Engineer: The target is a SPOR domain-containing protein from Acinetobacter haemolyticus: MVIVEAPSEASAPVSNDPAAAVAAEENPPQPHQASFILQVRSYPDPDSADARRAEIILNGLSADVVKSVENGKIWYRVVSGPYDSQDAAVAAQQTLQHSGIDSIVVKR

The starting binder is a nanobody: QVQLQESGGGLVQAGGSLRLSCAASGSISSNADMGWYRQAPGKQREFVAISVSRYPSYAGSVKGRFTISRDNAKNTVYLQMNSLEPEDTAVYYCNVFDGTLDYWGQGTQVTVSA

Where do they meet?

Analyst: The target site includes helix residues Asp47, Ser48, Ala51, Arg52, Glu55 and Ser99, strand residues Arg41 and Tyr43, and loop residues Pro44, Asp45 and Gly100 to Asp102. Numbering runs sequentially along each chain, without an antibody scheme. All structures and outcomes here are computed predictions about the interface, not measurements.

Engineer: The first mutant combines serine 53 to glycine, phenylalanine 97 to tyrosine, threonine 100 to phenylalanine and leucine 101 to isoleucine. Only Phe97 has substantial contact, against target Arg41. Is binding preserved?

Analyst: Preserved and greatly improved, in the prediction. Binder Tyr97 still rests on target Arg41, while Phe100 and Ile101 find no steady partner. Binder Asn31 gains hydrogen bonds to target Arg52 and Glu55, so the benefit may be partly indirect. No single swap can be credited, and all four carry forward.

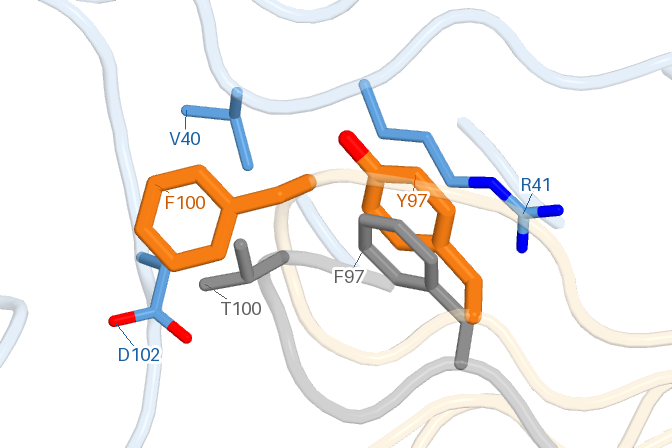
Phenylalanine 97 to tyrosine and threonine 100 to phenylalanine, with old side chains gray, new ones orange, and target Val40, Arg41 and Asp102 blue. In every panel, a dashed line is a polar contact in that particular model; some don't hold up in repeat predictions, and the text doesn't count them.

Engineer: Binder Val52 nestles against target Ser48, Ala51 and Arg52. How does valine 52 to isoleucine affect the bound state?

Analyst: It is predicted to be strongly destabilised relative to the best design so far. No reliable pose emerges; perhaps the extra carbon crowds the helix.

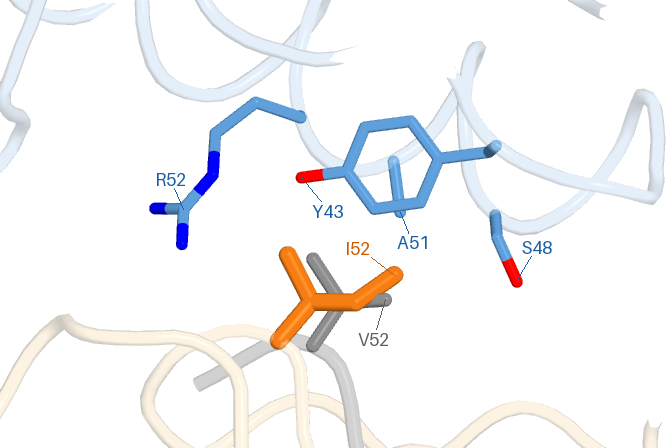
Valine 52 to isoleucine, with target Tyr43, Ser48, Ala51 and Arg52.

Engineer: Binder Ser29 grazes target Gly100. What is the net effect of serine 29 to threonine?

Analyst: A net loss in predicted binding. Threonine makes the same faint contact, leaving the loss unexplained.

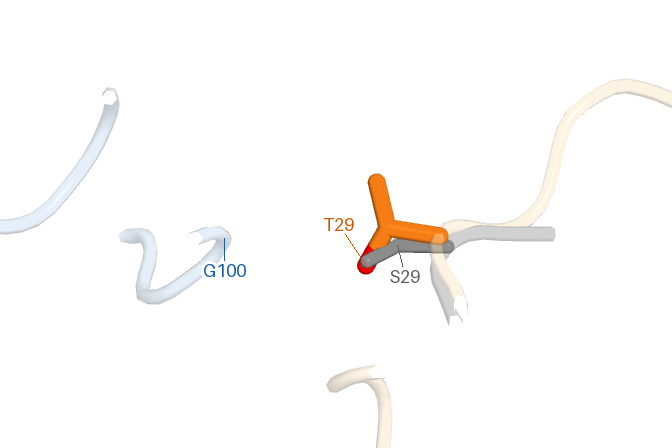
Serine 29 to threonine, with target Gly100.

Engineer: Take aspartate 33 to lysine, tyrosine 97 to lysine, glycine 99 to valine and aspartate 102 to leucine. Binder Asp33, Tyr97 and Asp102 all meet target Arg41, while Gly99 brushes the target's own Asp102. Is the target held more firmly?

Analyst: No, far less firmly in the prediction, with no dependable pose. Removing acids and adding lysines beside an arginine probably turns attraction into repulsion.

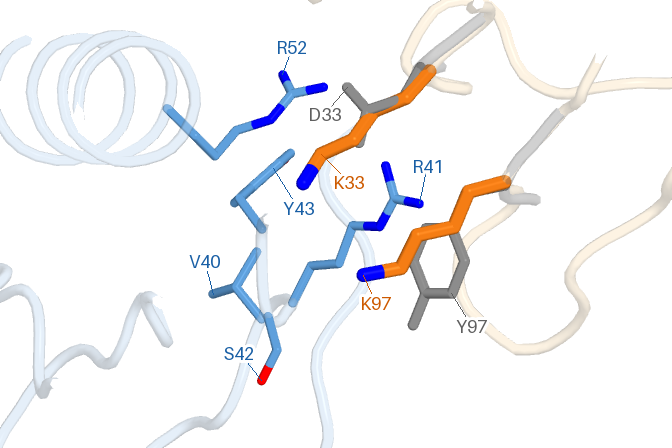
Aspartate 33 and tyrosine 97 to lysine, overlaid on the earlier pose, with target Arg41, Tyr43 and Arg52.

Engineer: Binder Asp33 forms salt bridges with target Arg41 and Arg52 and a hydrogen bond with Tyr43. Is aspartate 33 to threonine worth pursuing?

Analyst: No, it is predicted to bind far worse, and its placement is uncertain. Neutral threonine presumably cannot replace a negative charge shared between the arginines.

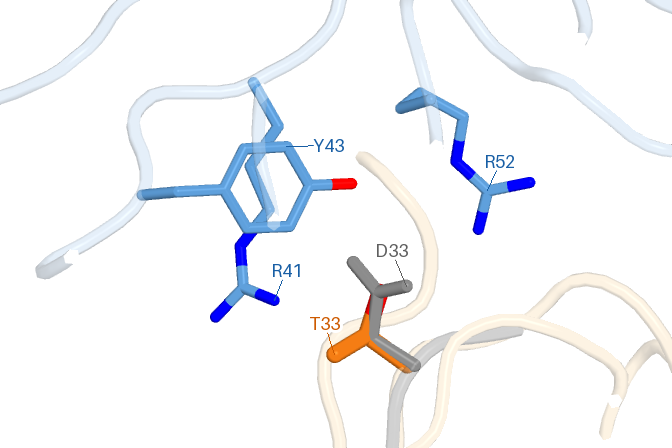
Aspartate 33 to threonine, overlaid on the earlier pose, with target Arg41, Tyr43 and Arg52.

Engineer: Binder Tyr97 lies against target Arg41. Does tyrosine 97 to aspartate preserve binding?

Analyst: No, predicted binding is sharply reduced. Asp97 forms a salt bridge with target Arg41, but binder Asp102 loses its own, and binder Asn31 loses a hydrogen bond to target Arg52. The two acids may compete for one arginine.

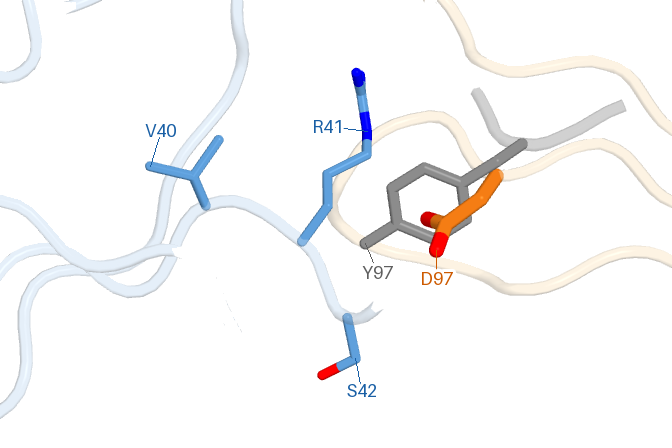
Tyrosine 97 to aspartate, with target Val40, Arg41 and Ser42.

Engineer: Consider aspartate 33 to tyrosine, tyrosine 55 to histidine, tyrosine 97 to tryptophan and aspartate 102 to phenylalanine. Binder Tyr55 touches target Ala51, and the others surround target Arg41. What happens to the bound state?

Analyst: The modelled complex is heavily destabilised, with no clear pose. Bulky rings replace the salt-bridging acids, probably costing both charge pairing and fit.

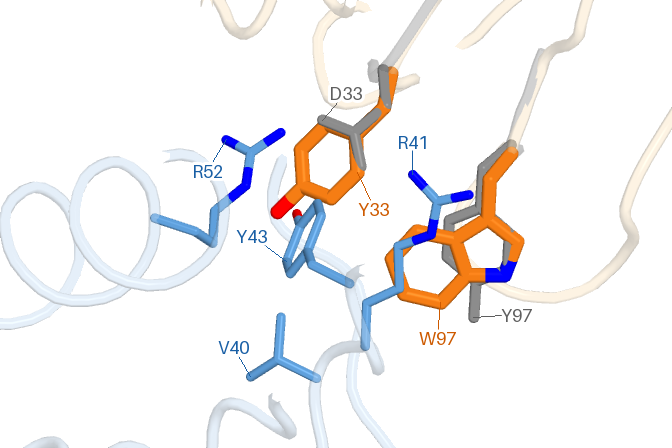
Aspartate 33 to tyrosine and tyrosine 97 to tryptophan, overlaid on the earlier pose, with target Arg41, Tyr43 and Arg52.

Engineer: Binder Asn95 just reaches target Arg41. What is the net effect of asparagine 95 to tyrosine?

Analyst: A large predicted loss, without a trustworthy pose. There may be no room for a ring there.

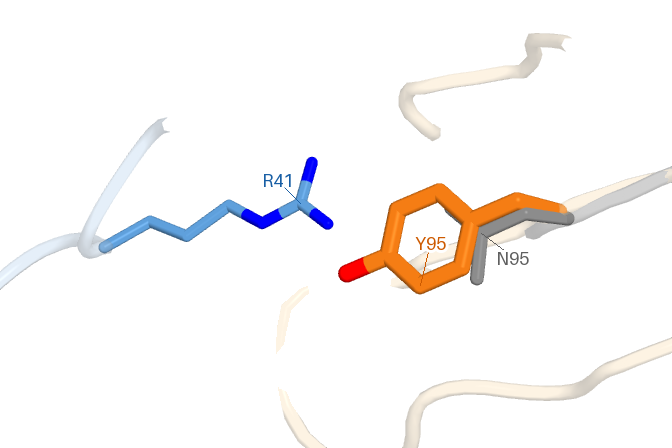
Asparagine 95 to tyrosine, overlaid on the earlier pose, with target Arg41.

Engineer: Does tyrosine 97 to asparagine, replacing the ring against target Arg41, give a firmer hold?

Analyst: No, a much weaker one is expected. Asn97 hardly reaches the arginine, suggesting that the ring's broad surface matters.

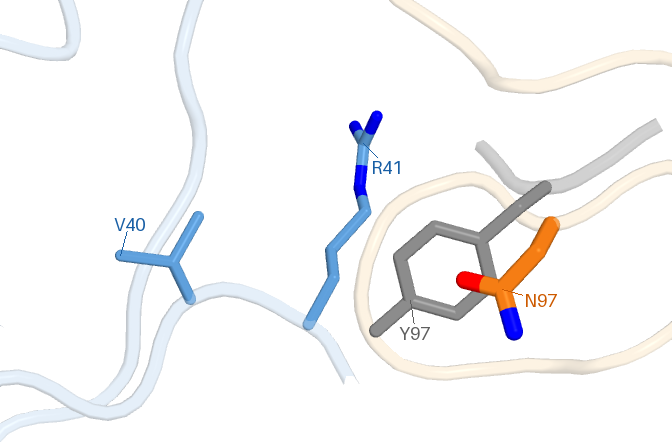
Tyrosine 97 to asparagine, with target Val40 and Arg41.

Engineer: Binder Ser57 hydrogen-bonds to target Asp45 and Ser48. Is serine 57 to threonine worth pursuing?

Analyst: Yes, it is predicted to bind better. Thr57 gives up the bond to target Asp45, keeps the one to Ser48, and sits against Asp47 and Ser48. Its added methyl probably improves the fit. This swap joins the best design so far.

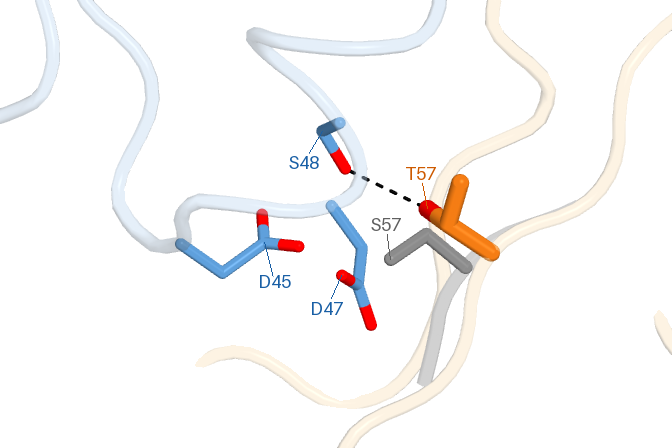
Serine 57 to threonine, with target Asp45, Asp47 and Ser48.

Engineer: Take serine 29 to lysine, asparagine 31 to glycine, glycine 53 to tyrosine and glycine 99 to leucine. Binder Asn31 hydrogen-bonds to target Arg52, Glu55 and the Ser99 backbone; the others only skim the target. Is binding preserved?

Analyst: No, predicted binding is reduced. Binder Lys29 gains a salt bridge to target Asp102, but Gly31 retains only its backbone bond to target Arg52. Losing the asparagine's bonds may outweigh the gain.

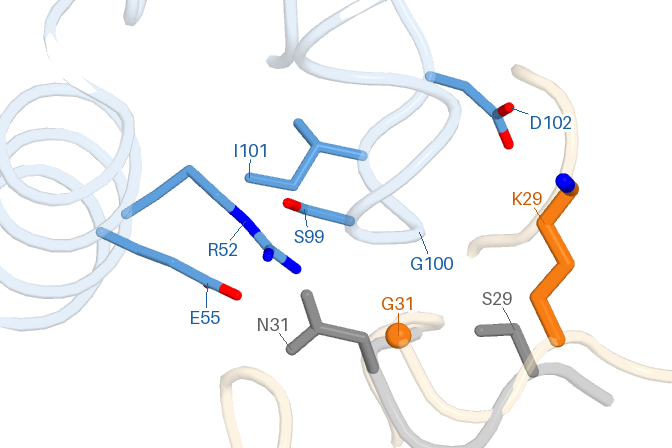
Asparagine 31 to glycine and serine 29 to lysine, with target Arg52, Glu55, Ser99 and Asp102.

Engineer: Consider serine 29 to glutamate, asparagine 31 to aspartate, aspartate 33 to methionine and aspartate 98 to glutamate. Binder Asn31 and Asp33 engage target Arg52, while the others brush the target's Gly100 to Asp102 loop. How does the bound state fare?

Analyst: It is severely destabilised in the prediction, with no settled pose. Plausibly, methionine forfeits the salt bridges while Asp31 repels target Glu55.

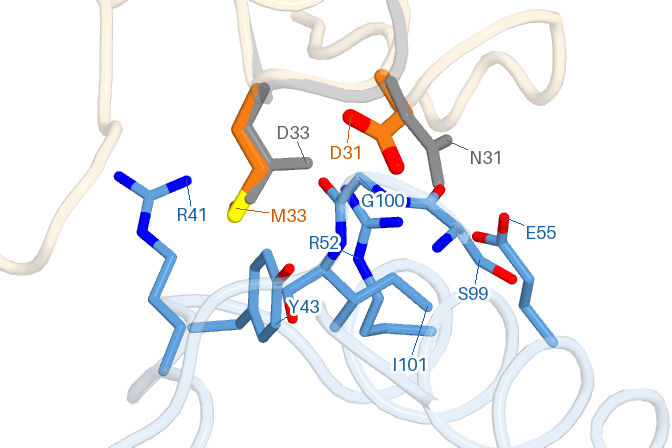
Aspartate 33 to methionine and asparagine 31 to aspartate, overlaid on the earlier pose, with target Arg41, Arg52 and Glu55.

Engineer: What is the net effect of asparagine 31 to threonine, isoleucine 50 to aspartate, valine 52 to methionine and tyrosine 97 to tryptophan? Their target partners include Glu55, Pro44, Ala51 and Arg41, respectively.

Analyst: A large loss in computed binding. The mutant cannot be placed reliably, and the causes cannot be separated.

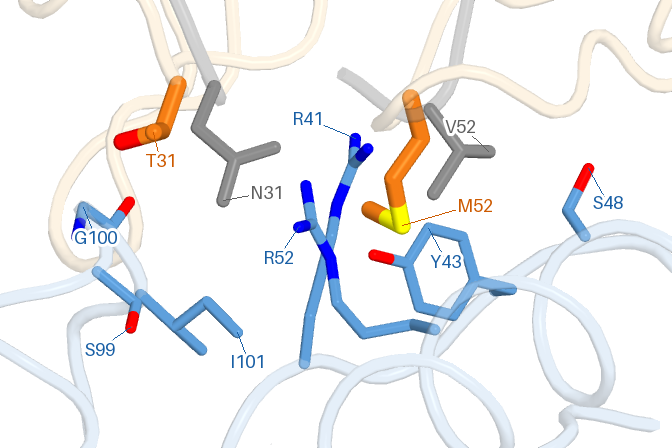
Valine 52 to methionine and asparagine 31 to threonine, overlaid on the earlier pose, with target Ser48, Arg52 and Ser99.

Engineer: Take glycine 53 to serine, threonine 57 to serine, tyrosine 97 to arginine and isoleucine 101 to leucine. Binder Thr57 meets target Asp47 and Ser48, Tyr97 meets target Arg41, and the others touch little or nothing. Is the hold firmer?

Analyst: No, it is predicted to be far weaker. Three swaps restore starting residues, while binder Arg97 puts a positive charge beside target Arg41. Repulsion likely contributes, though the reversions may too.

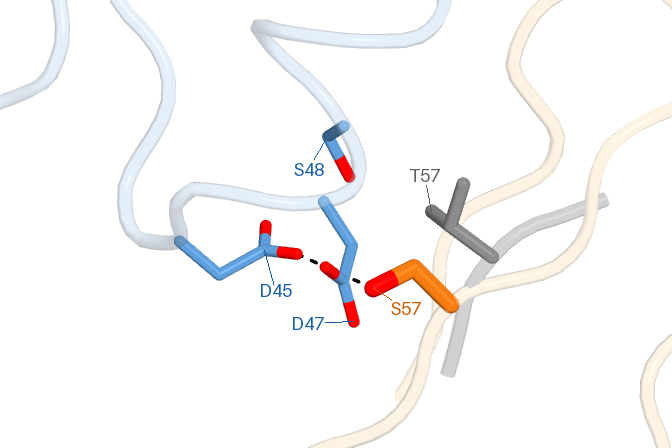
Threonine 57 to serine, with target Asp45, Asp47 and Ser48.

Engineer: Binder Thr57 hydrogen-bonds to target Ser48. Is threonine 57 to valine worth pursuing?

Analyst: No, it is expected to bind worse. Similarly shaped valine still fits against target Asp47 and Ser48 but lacks the bond. Together with serine's result, this suggests that both hydroxyl and methyl help.

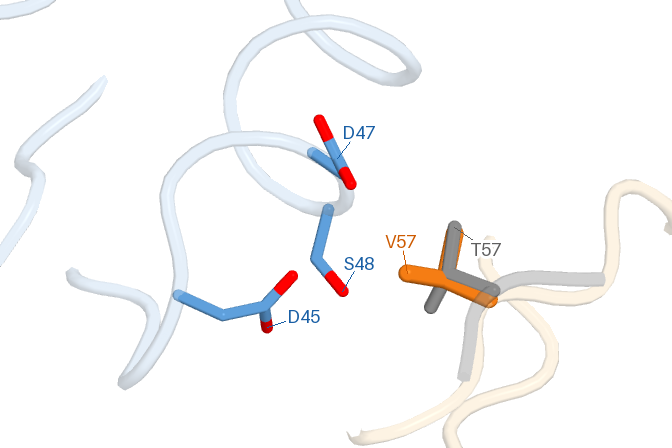
Threonine 57 to valine, with target Asp45, Asp47 and Ser48.

Engineer: Binder Asn31 links target Arg52, Glu55 and Ser99. Does asparagine 31 to histidine preserve binding?

Analyst: No, modelled binding is reduced. Bonds involving backbone survive, but the side-chain bonds to target Arg52 and Glu55 disappear. The ring apparently cannot mimic the amide's arrangement of donor and acceptor.

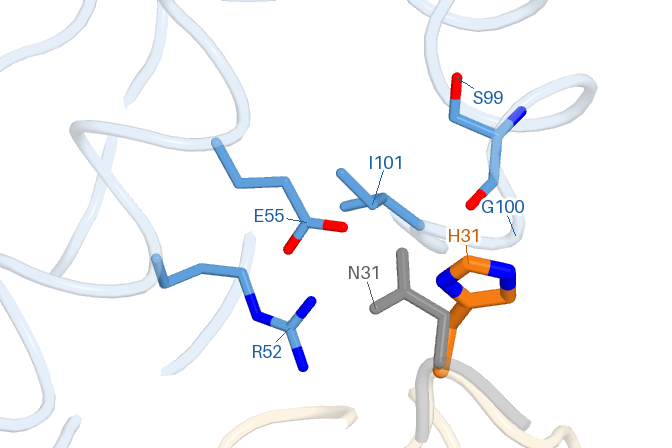
Asparagine 31 to histidine, with target Arg52, Glu55, Ser99 and Gly100.

Engineer: With binder Thr57 now present, how does valine 52 to isoleucine, against target Ser48, Ala51 and Arg52, affect the bound state?

Analyst: It is predicted to be destabilised. This time Ile52 finds a position, trading target Ala51 for Tyr43, which hints that the larger side chain seats less well on the helix.

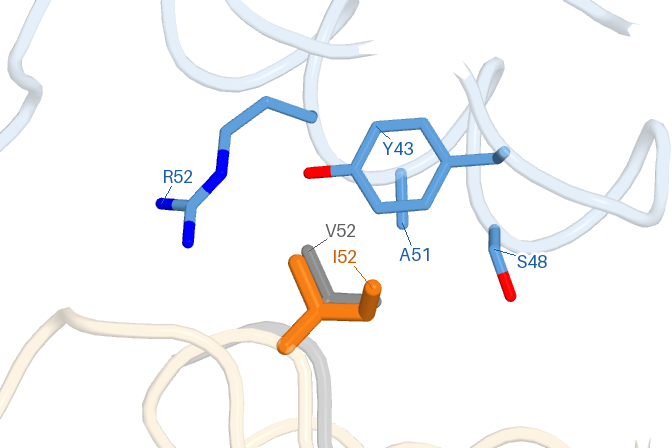
Valine 52 to isoleucine, with target Tyr43, Ser48, Ala51 and Arg52.

Engineer: At that same helix contact, what is the net effect of valine 52 to glutamine?

Analyst: A large predicted loss. Gln52 hydrogen-bonds to target Tyr43 and the Ser48 backbone, but the pose shifts and binder Asn31 loses its bonds to target Arg52 and Glu55. Accommodating the longer side chain seems to cost more than it earns.

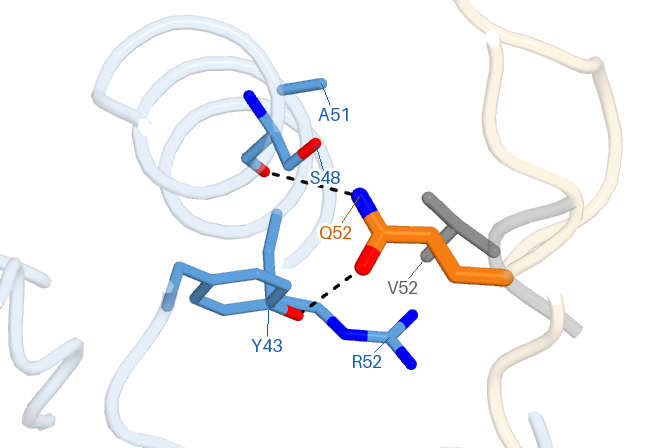
Valine 52 to glutamine, with the old binder overlaid on the new pose beside target Tyr43, Ser48, Ala51 and Arg52.

Engineer: Consider asparagine 31 to isoleucine, alanine 32 to glutamine, aspartate 33 to isoleucine and valine 52 to serine. All the old residues touch target Arg52, Ala32 only lightly. Is the target bound more firmly?

Analyst: No, far less firmly by prediction, and no convincing pose appears. The isoleucines probably leave the target's charged groups without polar partners.

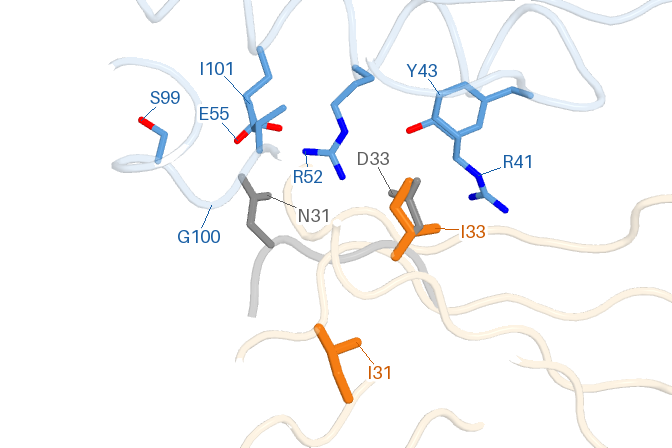
Aspartate 33 and asparagine 31 to isoleucine, overlaid on the earlier pose, with target Arg41, Tyr43, Arg52 and Glu55.

Engineer: Which design is best overall?

Analyst: The one carrying serine 53 to glycine, serine 57 to threonine, phenylalanine 97 to tyrosine, threonine 100 to phenylalanine and leucine 101 to isoleucine. It has a confidently modelled interface and is predicted to bind far better than the start.

Its sequence is: QVQLQESGGGLVQAGGSLRLSCAASGSISSNADMGWYRQAPGKQREFVAISVGRYPTYAGSVKGRFTISRDNAKNTVYLQMNSLEPEDTAVYYCNVYDGFIDYWGQGTQVTVSA

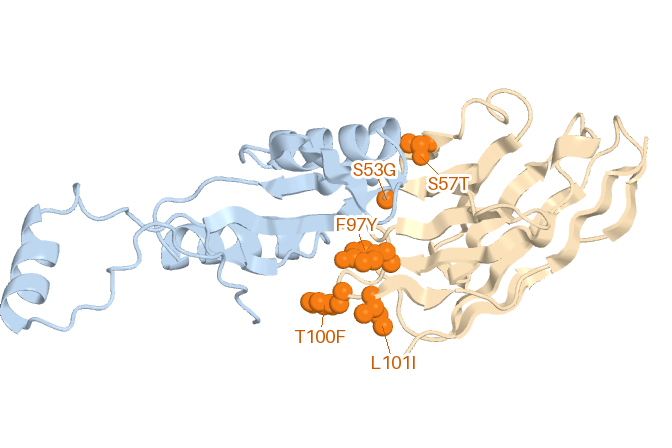
The whole complex, target pale blue and binder pale orange, with side chains changed from the start as orange spheres.

Engineer: What does this target want from a binder?

Analyst: The predictions favor careful pairing of its two arginines. Binder Asp33 bridges target Arg41 and Arg52, while binder Asp102, Asn95 and Tyr97 offer Arg41 a negative charge, a hydrogen bond and an aromatic face. An amide at binder position 31 links target Arg52, Glu55 and Ser99.

Against the helix, they favor compact valine at binder position 52 and threonine's hydroxyl and methyl at 57. Binder Tyr37, Phe47 and Ile50 cover target Pro44, though no mutant tests them individually.

They disfavor removing the acid at binder position 33, enlarging 52 or 95, putting a small polar or charged side chain at 97, and gaining new bonds at the expense of those already around the arginines.